Interviewer: The target is Up-regulated during septation protein 1 domain-containing protein, from Trichoderma, possibly just one domain: MASILPGRVTEERMMQIRAKSKLREKLVQVVEKVEERLQIVYEQMELLRQRRFEIDRQIITYDQRLRLRGEVQDNMAARKVEADELREQLAVAIHELEDYDDMMQSRAPKHLYSTTPEAGYRY

The starting binder is a nanobody: QLQLVESGGGLVQAGGSMRLSCAASGFTDIYSIGWHRQAPGKQRELVAKIYKGRIRYDDSVKGRFTISRDNTKNTVYLQMNSLKVEDTAVYYCAALAWDGRIIDTYWGQGTQVTVSS

Where do they meet?

Designer: On a largely helical surface. Structures and binding outcomes here are computer predictions, not measurements. Numbering runs sequentially along each chain, without an antibody scheme.

The binder's CDR3 loop lays Leu96, Trp98 and Ile103 over target Tyr42, Arg87, Leu90, Ile94 and His95. In CDR2, Tyr51 rests on target His95, Lys49 and Arg56 form salt bridges to target Asp99, and Lys52 pairs with target Glu88. Each round mutates the best binder so far, the template.

Interviewer: Is p.Tyr31Asp/p.Ile103Tyr worth synthesizing for tighter binding?

Designer: No, it is predicted to bind worse. In the template, CDR1 Tyr31 covers target Ala91, and Ile103 lies against target Arg87, Leu90 and Ile94. The variant has no reliable pose, but charge or extra bulk may suit this mostly nonpolar patch poorly.

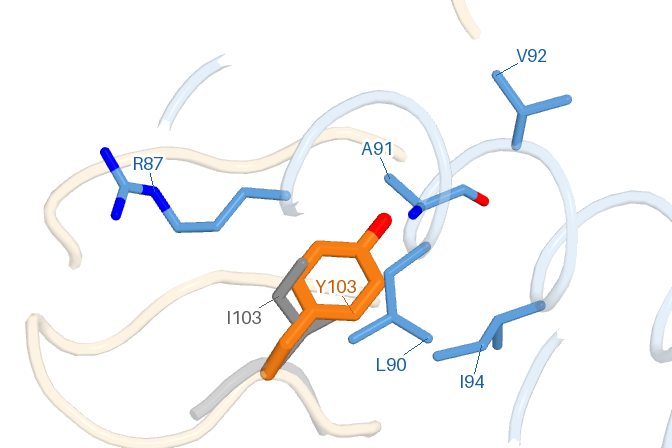
The p.Ile103Tyr site, old side chain gray and new orange, with target Arg87, Leu90 and Ile94 in blue. The close-ups each come from a single predicted structure, whose polar contacts are dashed; the text follows the consensus of the predictions, so the two can differ.

Interviewer: What's the binding outcome of p.Arg56Lys/p.Arg101His/p.Thr105Lys?

Designer: A predicted reduction. Binder Arg56 pairs with target Asp99; in CDR3, Arg101 grazes target Tyr42 and Thr105 hydrogen-bonds to target Glu98. A shorter lysine at 56 might weaken the salt bridge, though the variant's placement is uncertain.

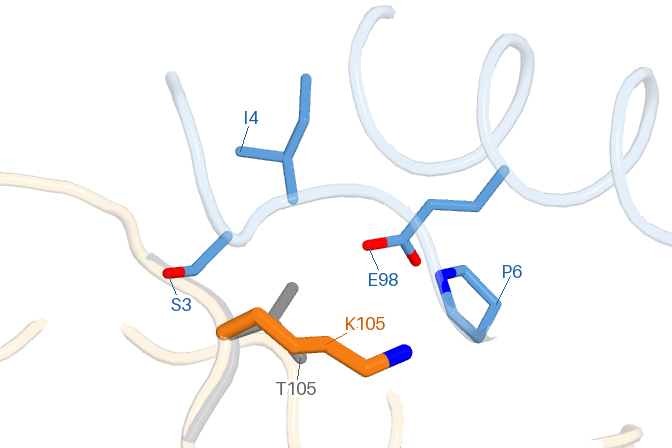
Mutation p.Thr105Lys with target Ile4 and Glu98.

Interviewer: Explain what p.Ser32Gln/p.Tyr51Thr does.

Designer: It impairs predicted binding. CDR1 Ser32 brushes target His95, which binder Tyr51 leans on. No dependable pose emerges; losing the ring or crowding that histidine could be responsible.

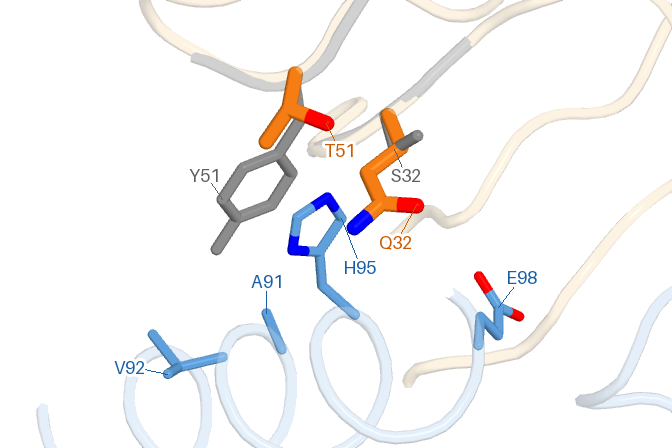
Mutations p.Ser32Gln/p.Tyr51Thr with target His95 and Glu98.

Interviewer: Briefly, what is the expected effect of p.Tyr51Thr/p.Trp98Tyr?

Designer: It is expected to diminish binding. The ring against target His95 goes, and the one against target Tyr42 and Arg87 shrinks. Less surface is plausibly buried, but the new contacts are unresolved.

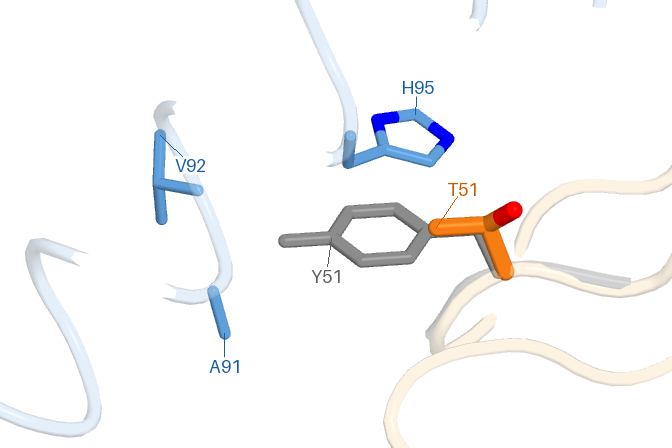
Mutation p.Tyr51Thr with target Ala91, Val92 and His95.

Interviewer: Is p.Tyr51Ala/p.Ile55Tyr/p.Thr105Val worth making?

Designer: No, it is predicted to bind worse. Alanine removes the ring on target His95, and valine cannot keep threonine's hydrogen bond to target Glu98. CDR2 Ile55 has no stable contact to lose. Without a trustworthy pose, the cause stays open.

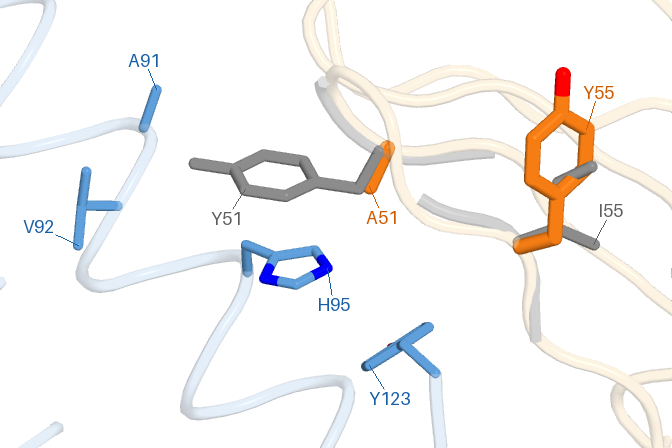
Mutations p.Tyr51Ala/p.Ile55Tyr with target His95 and Tyr123.

Interviewer: What's the outcome of p.Ile102Thr/p.Asp104Ser/p.Thr105Lys?

Designer: A predicted improvement, making this the template. In CDR3, Lys105 replaces a hydrogen bond with a salt bridge to target Glu98 and lies against target Tyr121. Positions 102 and 104 gain partners: Thr102 hydrogen-bonds to target Glu35, and Ser104 skims target Tyr121. The binder shifts, bringing its Asp29 and Tyr31 to target Arg87.

A more positive loop plausibly suits this acidic stretch. Still, p.Thr105Lys also appears in an earlier losing combination, so it cannot take sole credit.

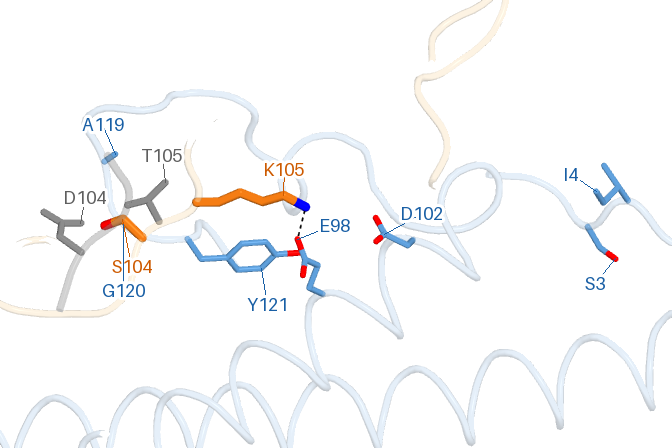
Mutations p.Asp104Ser/p.Thr105Lys with target Glu98, Asp102 and Tyr121.

Interviewer: Explain what p.Tyr31Gln/p.Leu96Tyr/p.Lys105Tyr does.

Designer: It greatly impairs predicted binding. The binder gives up Lys105's bridge to target Glu98 and the Tyr31 side chain meeting target Arg87 and Ala91. Tyrosine may also be too large for Leu96's place against target Ile94 and His95, although no pose is convincing.

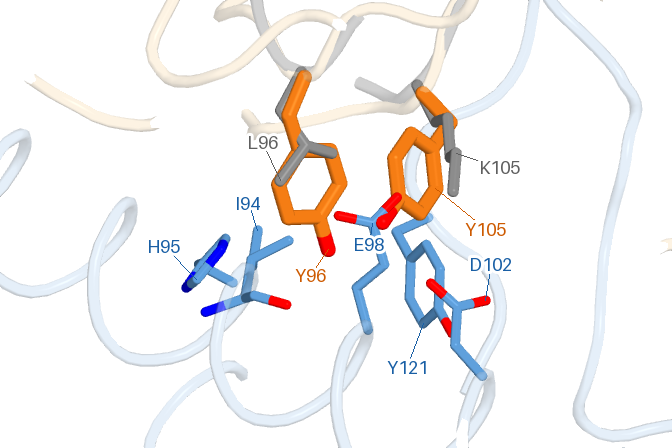
Mutations p.Leu96Tyr/p.Lys105Tyr with target Ile94, His95 and Glu98.

Interviewer: What effect should I expect from p.Tyr51His/p.Thr102Tyr?

Designer: It is expected to diminish binding sharply. A smaller, more polar ring replaces the one on target His95, and a bulky ring replaces the threonine bonded to target Glu35. Either could disturb the fit; the variant cannot be placed reliably.

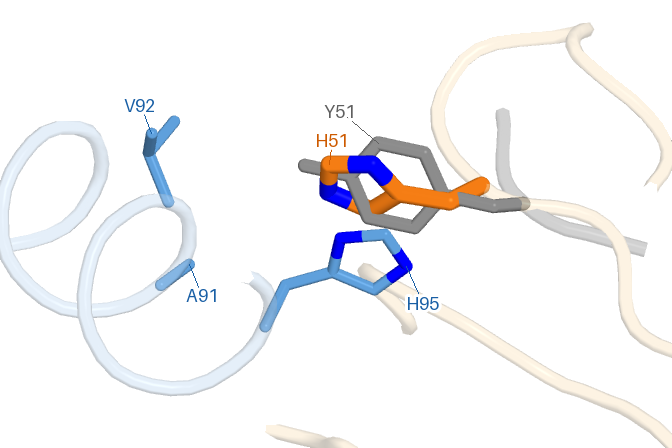
Mutation p.Tyr51His with target Ala91, Val92 and His95.

Interviewer: Would p.Asp29Trp/p.Trp98Glu/p.Tyr106Val be worth synthesizing?

Designer: No, predicted binding is far worse. CDR1 loses the charge that pairs with target Arg87, and glutamate is probably a poor substitute for tryptophan's broad face against target Leu38, Tyr42 and Arg87. CDR3 Tyr106 has no lasting contact, and the new arrangement is unclear.

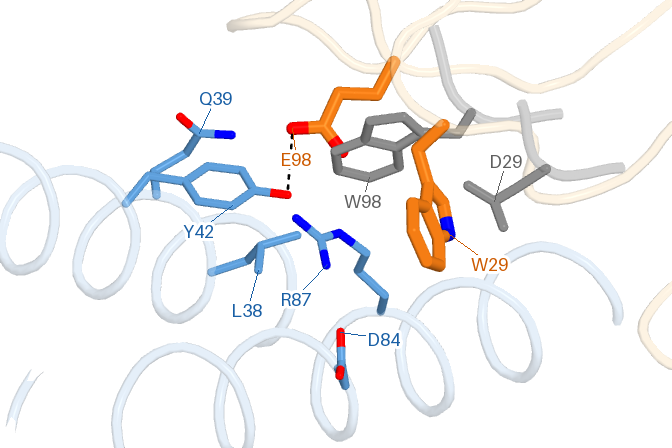
Mutations p.Asp29Trp/p.Trp98Glu with target Leu38, Tyr42 and Arg87.

Interviewer: What comes of p.Asp29Leu/p.Leu96Asp/p.Ile103Thr?

Designer: A large predicted reduction. Binder Leu96 and Ile103 both cover target Ile94, where polar replacements would likely shed water for little return. Asp29's bridge to target Arg87 goes too. No firm pose is available to check this reading.

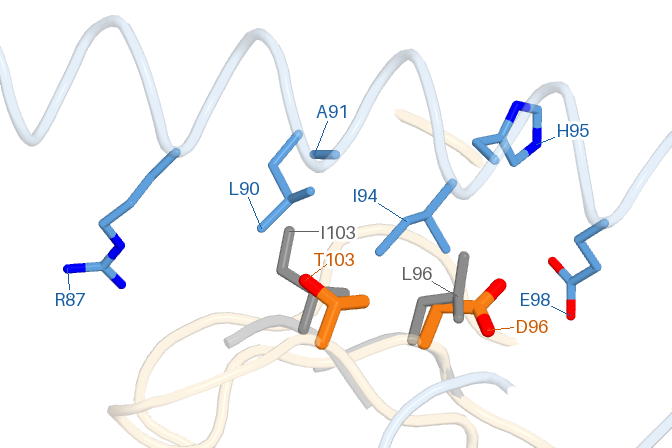
Mutations p.Leu96Asp/p.Ile103Thr with target Leu90, Ile94 and His95.

Interviewer: Explain what p.Arg101His/p.Ile103Leu/p.Ser104Gly does.

Designer: It enhances predicted binding and becomes the template. Binder position 101 trades a backbone hydrogen bond to target Gln39 for histidine packing against target Tyr42. Leu103 keeps the contacts with target Leu90, Ala91 and Ile94, while Gly104 drops a faint one with target Tyr121.

As the pose moves, target Arg87 gains a hydrogen bond from binder Gly100's backbone and loses its bonds to binder Asp29 and Tyr31. Binder Trp98 leaves target Tyr42, and Tyr31 reaches target Val92 and His95. Glycine's flexibility may help the loop settle, but no mutation is isolated.

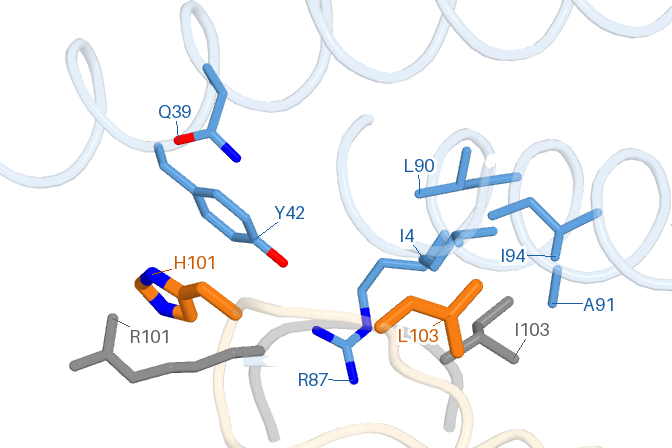
Mutations p.Arg101His/p.Ile103Leu with target Tyr42, Leu90 and Ile94.

Interviewer: In short, what is expected of p.Tyr31Leu/p.Tyr51Phe/p.Trp98Tyr?

Designer: It is expected to diminish binding. In a shifted pose, binder Leu31 retains only target Ala91, while Phe51 spreads across target Ala91, Val92 and His95. Tyr98 hydrogen-bonds to target Arg87's backbone but lacks tryptophan's contacts with target Leu38 and Leu90. The lost packing may outweigh the gains.

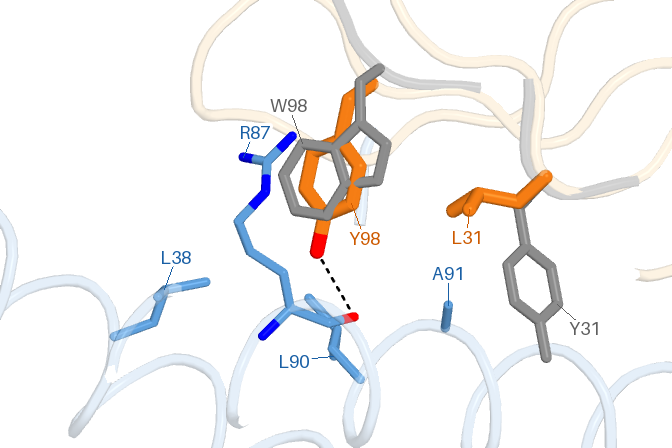
Mutations p.Tyr31Leu/p.Trp98Tyr with target Leu38, Arg87, Leu90 and Ala91.

Interviewer: Does p.Tyr51Ser/p.Leu96Ile/p.Gly100Tyr merit synthesis?

Designer: No, it is predicted to bind far worse. The pose moves, yet binder Ser51 hydrogen-bonds to target His95, Ile96 still covers target Ile94 and His95, and Tyr100 keeps the backbone bond to target Arg87. These contacts do not explain the drop.

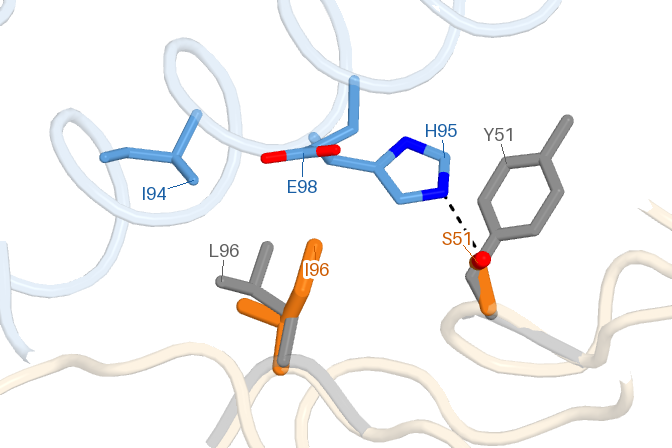
Mutations p.Tyr51Ser/p.Leu96Ile with target Ile94, His95 and Glu98.

Interviewer: What's the outcome of p.Leu96Lys/p.Trp98Tyr?

Designer: A large predicted reduction, with no settled pose. Lysine would put charge where leucine meets target Ile94, and tyrosine offers less surface to target Leu38 and Leu90. Both plausibly erode the hydrophobic centre.

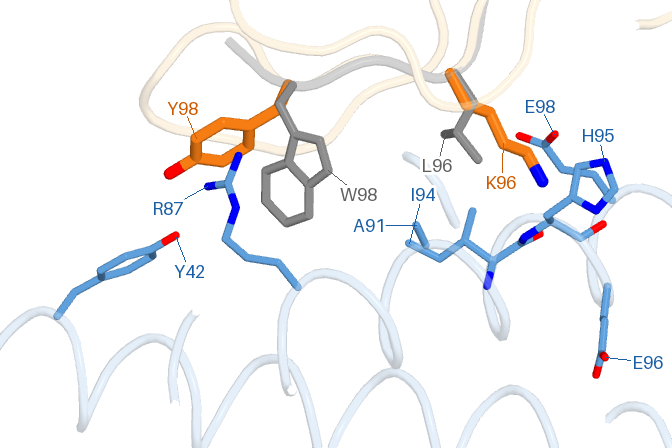
Mutations p.Leu96Lys/p.Trp98Tyr with target Arg87, Ile94 and His95.

Interviewer: Explain what p.Tyr51Phe/p.Thr102Arg does.

Designer: It impairs predicted binding. Binder Phe51 adds target Ala91 and Val92 to its contacts, but the pose shifts, and binder Tyr31 and Leu96 both leave target His95. Neither residue at 102 holds the target steadily. One position's gain may come at its neighbours' expense.

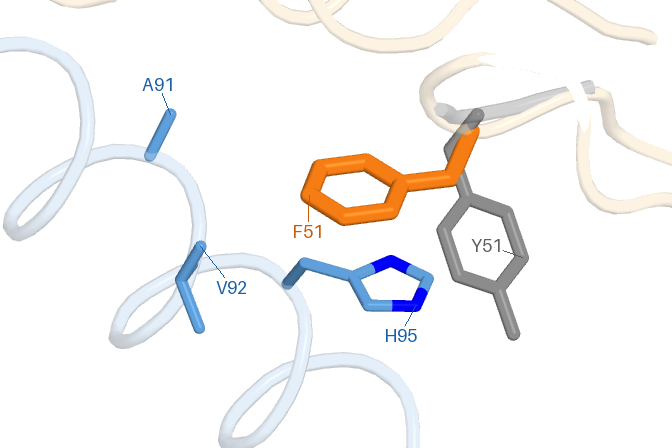
Mutation p.Tyr51Phe with target Ala91, Val92 and His95.

Interviewer: What is the expected effect of p.Tyr31Ala/p.Lys49Thr/p.Gly104Leu?

Designer: It is expected to diminish binding greatly. The binder loses Tyr31's ring over target Ala91, Val92 and His95, plus the lysine bonded to target His95 and Asp99. Gly104 has no regular partner, though leucine might restrict the loop. The variant's own contacts are uncertain.

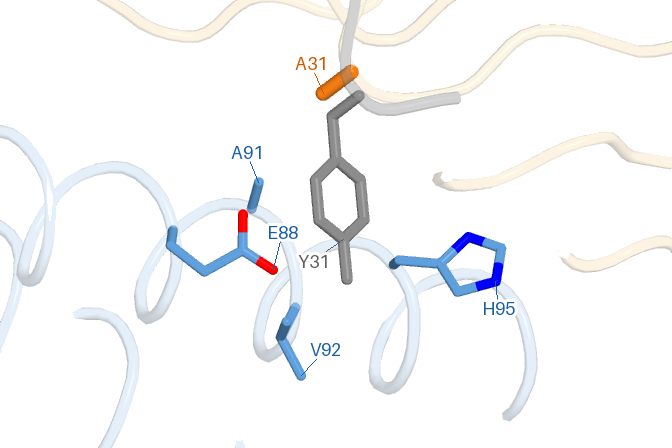
Mutation p.Tyr31Ala with target Ala91, Val92 and His95.

Interviewer: Is p.Tyr31Glu/p.Ser32Asn worth synthesizing?

Designer: Yes, likely: predicted binding improves, and it becomes the template. Where serine only brushes target His95, binder Asn32 hydrogen-bonds to target His95 and Glu98. Binder Lys49 exchanges its hydrogen bond to that histidine for a salt bridge to that glutamate.

Binder Glu31 keeps only the packing against target Ala91 and sits near the like-charged target Glu88. The new polar network may outweigh that repulsion, but the two mutations are never separated.

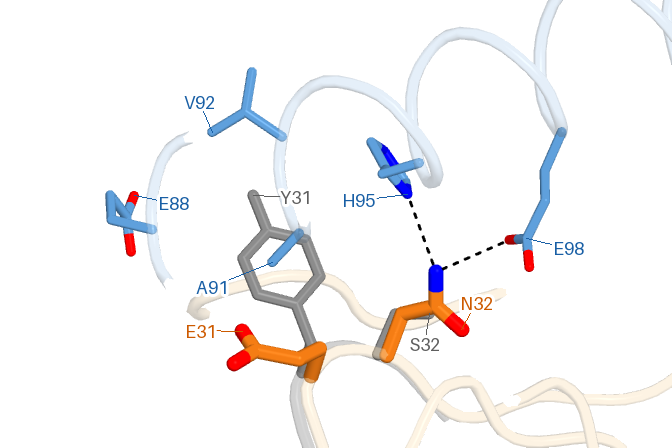
Mutations p.Tyr31Glu/p.Ser32Asn with target Glu88, His95 and Glu98.

Interviewer: Which design is best overall?

Designer: This one, predicted to bind far better than the start. It carries p.Tyr31Glu/p.Ser32Asn/p.Arg101His/p.Ile102Thr/p.Ile103Leu/p.Asp104Gly/p.Thr105Lys.

Its sequence is: QLQLVESGGGLVQAGGSMRLSCAASGFTDIENIGWHRQAPGKQRELVAKIYKGRIRYDDSVKGRFTISRDNTKNTVYLQMNSLKVEDTAVYYCAALAWDGHTLGKYWGQGTQVTVSS

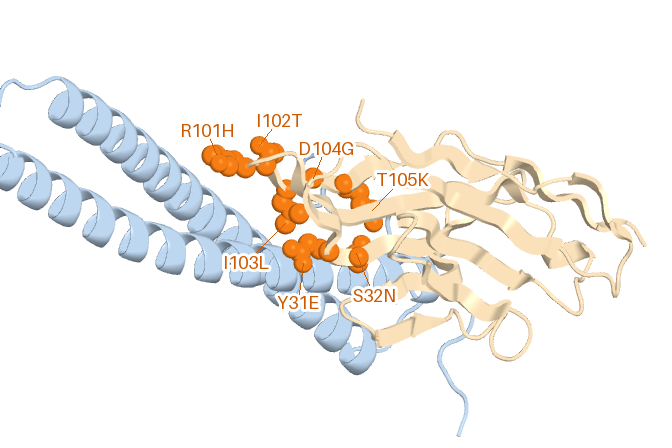
The final complex, target pale blue and binder pale orange, with side chains that differ from the start as orange spheres.

Interviewer: What does this target want from a binder?

Designer: The predictions favor a hydrophobic centre: aliphatic binder Leu96 and Leu103 over target Ile94 and its neighbours, broad Trp98 against target Leu38 and Arg87, and the rings of Tyr51 and His101 against target His95 and Tyr42, respectively.

Around it, they favor positive side chains at binder 49, 52, 56 and 105, facing target Glu88, Glu98 and Asp99. Hydrogen bonds complete the interface, from binder Asn32 to target His95 and Glu98, and from Gly100's backbone to target Arg87.

They disfavor combinations that remove those charges or replace binder Tyr51, Leu96 or Trp98, even conservatively. Because the mutations always come in groups, each single-position preference remains an inference.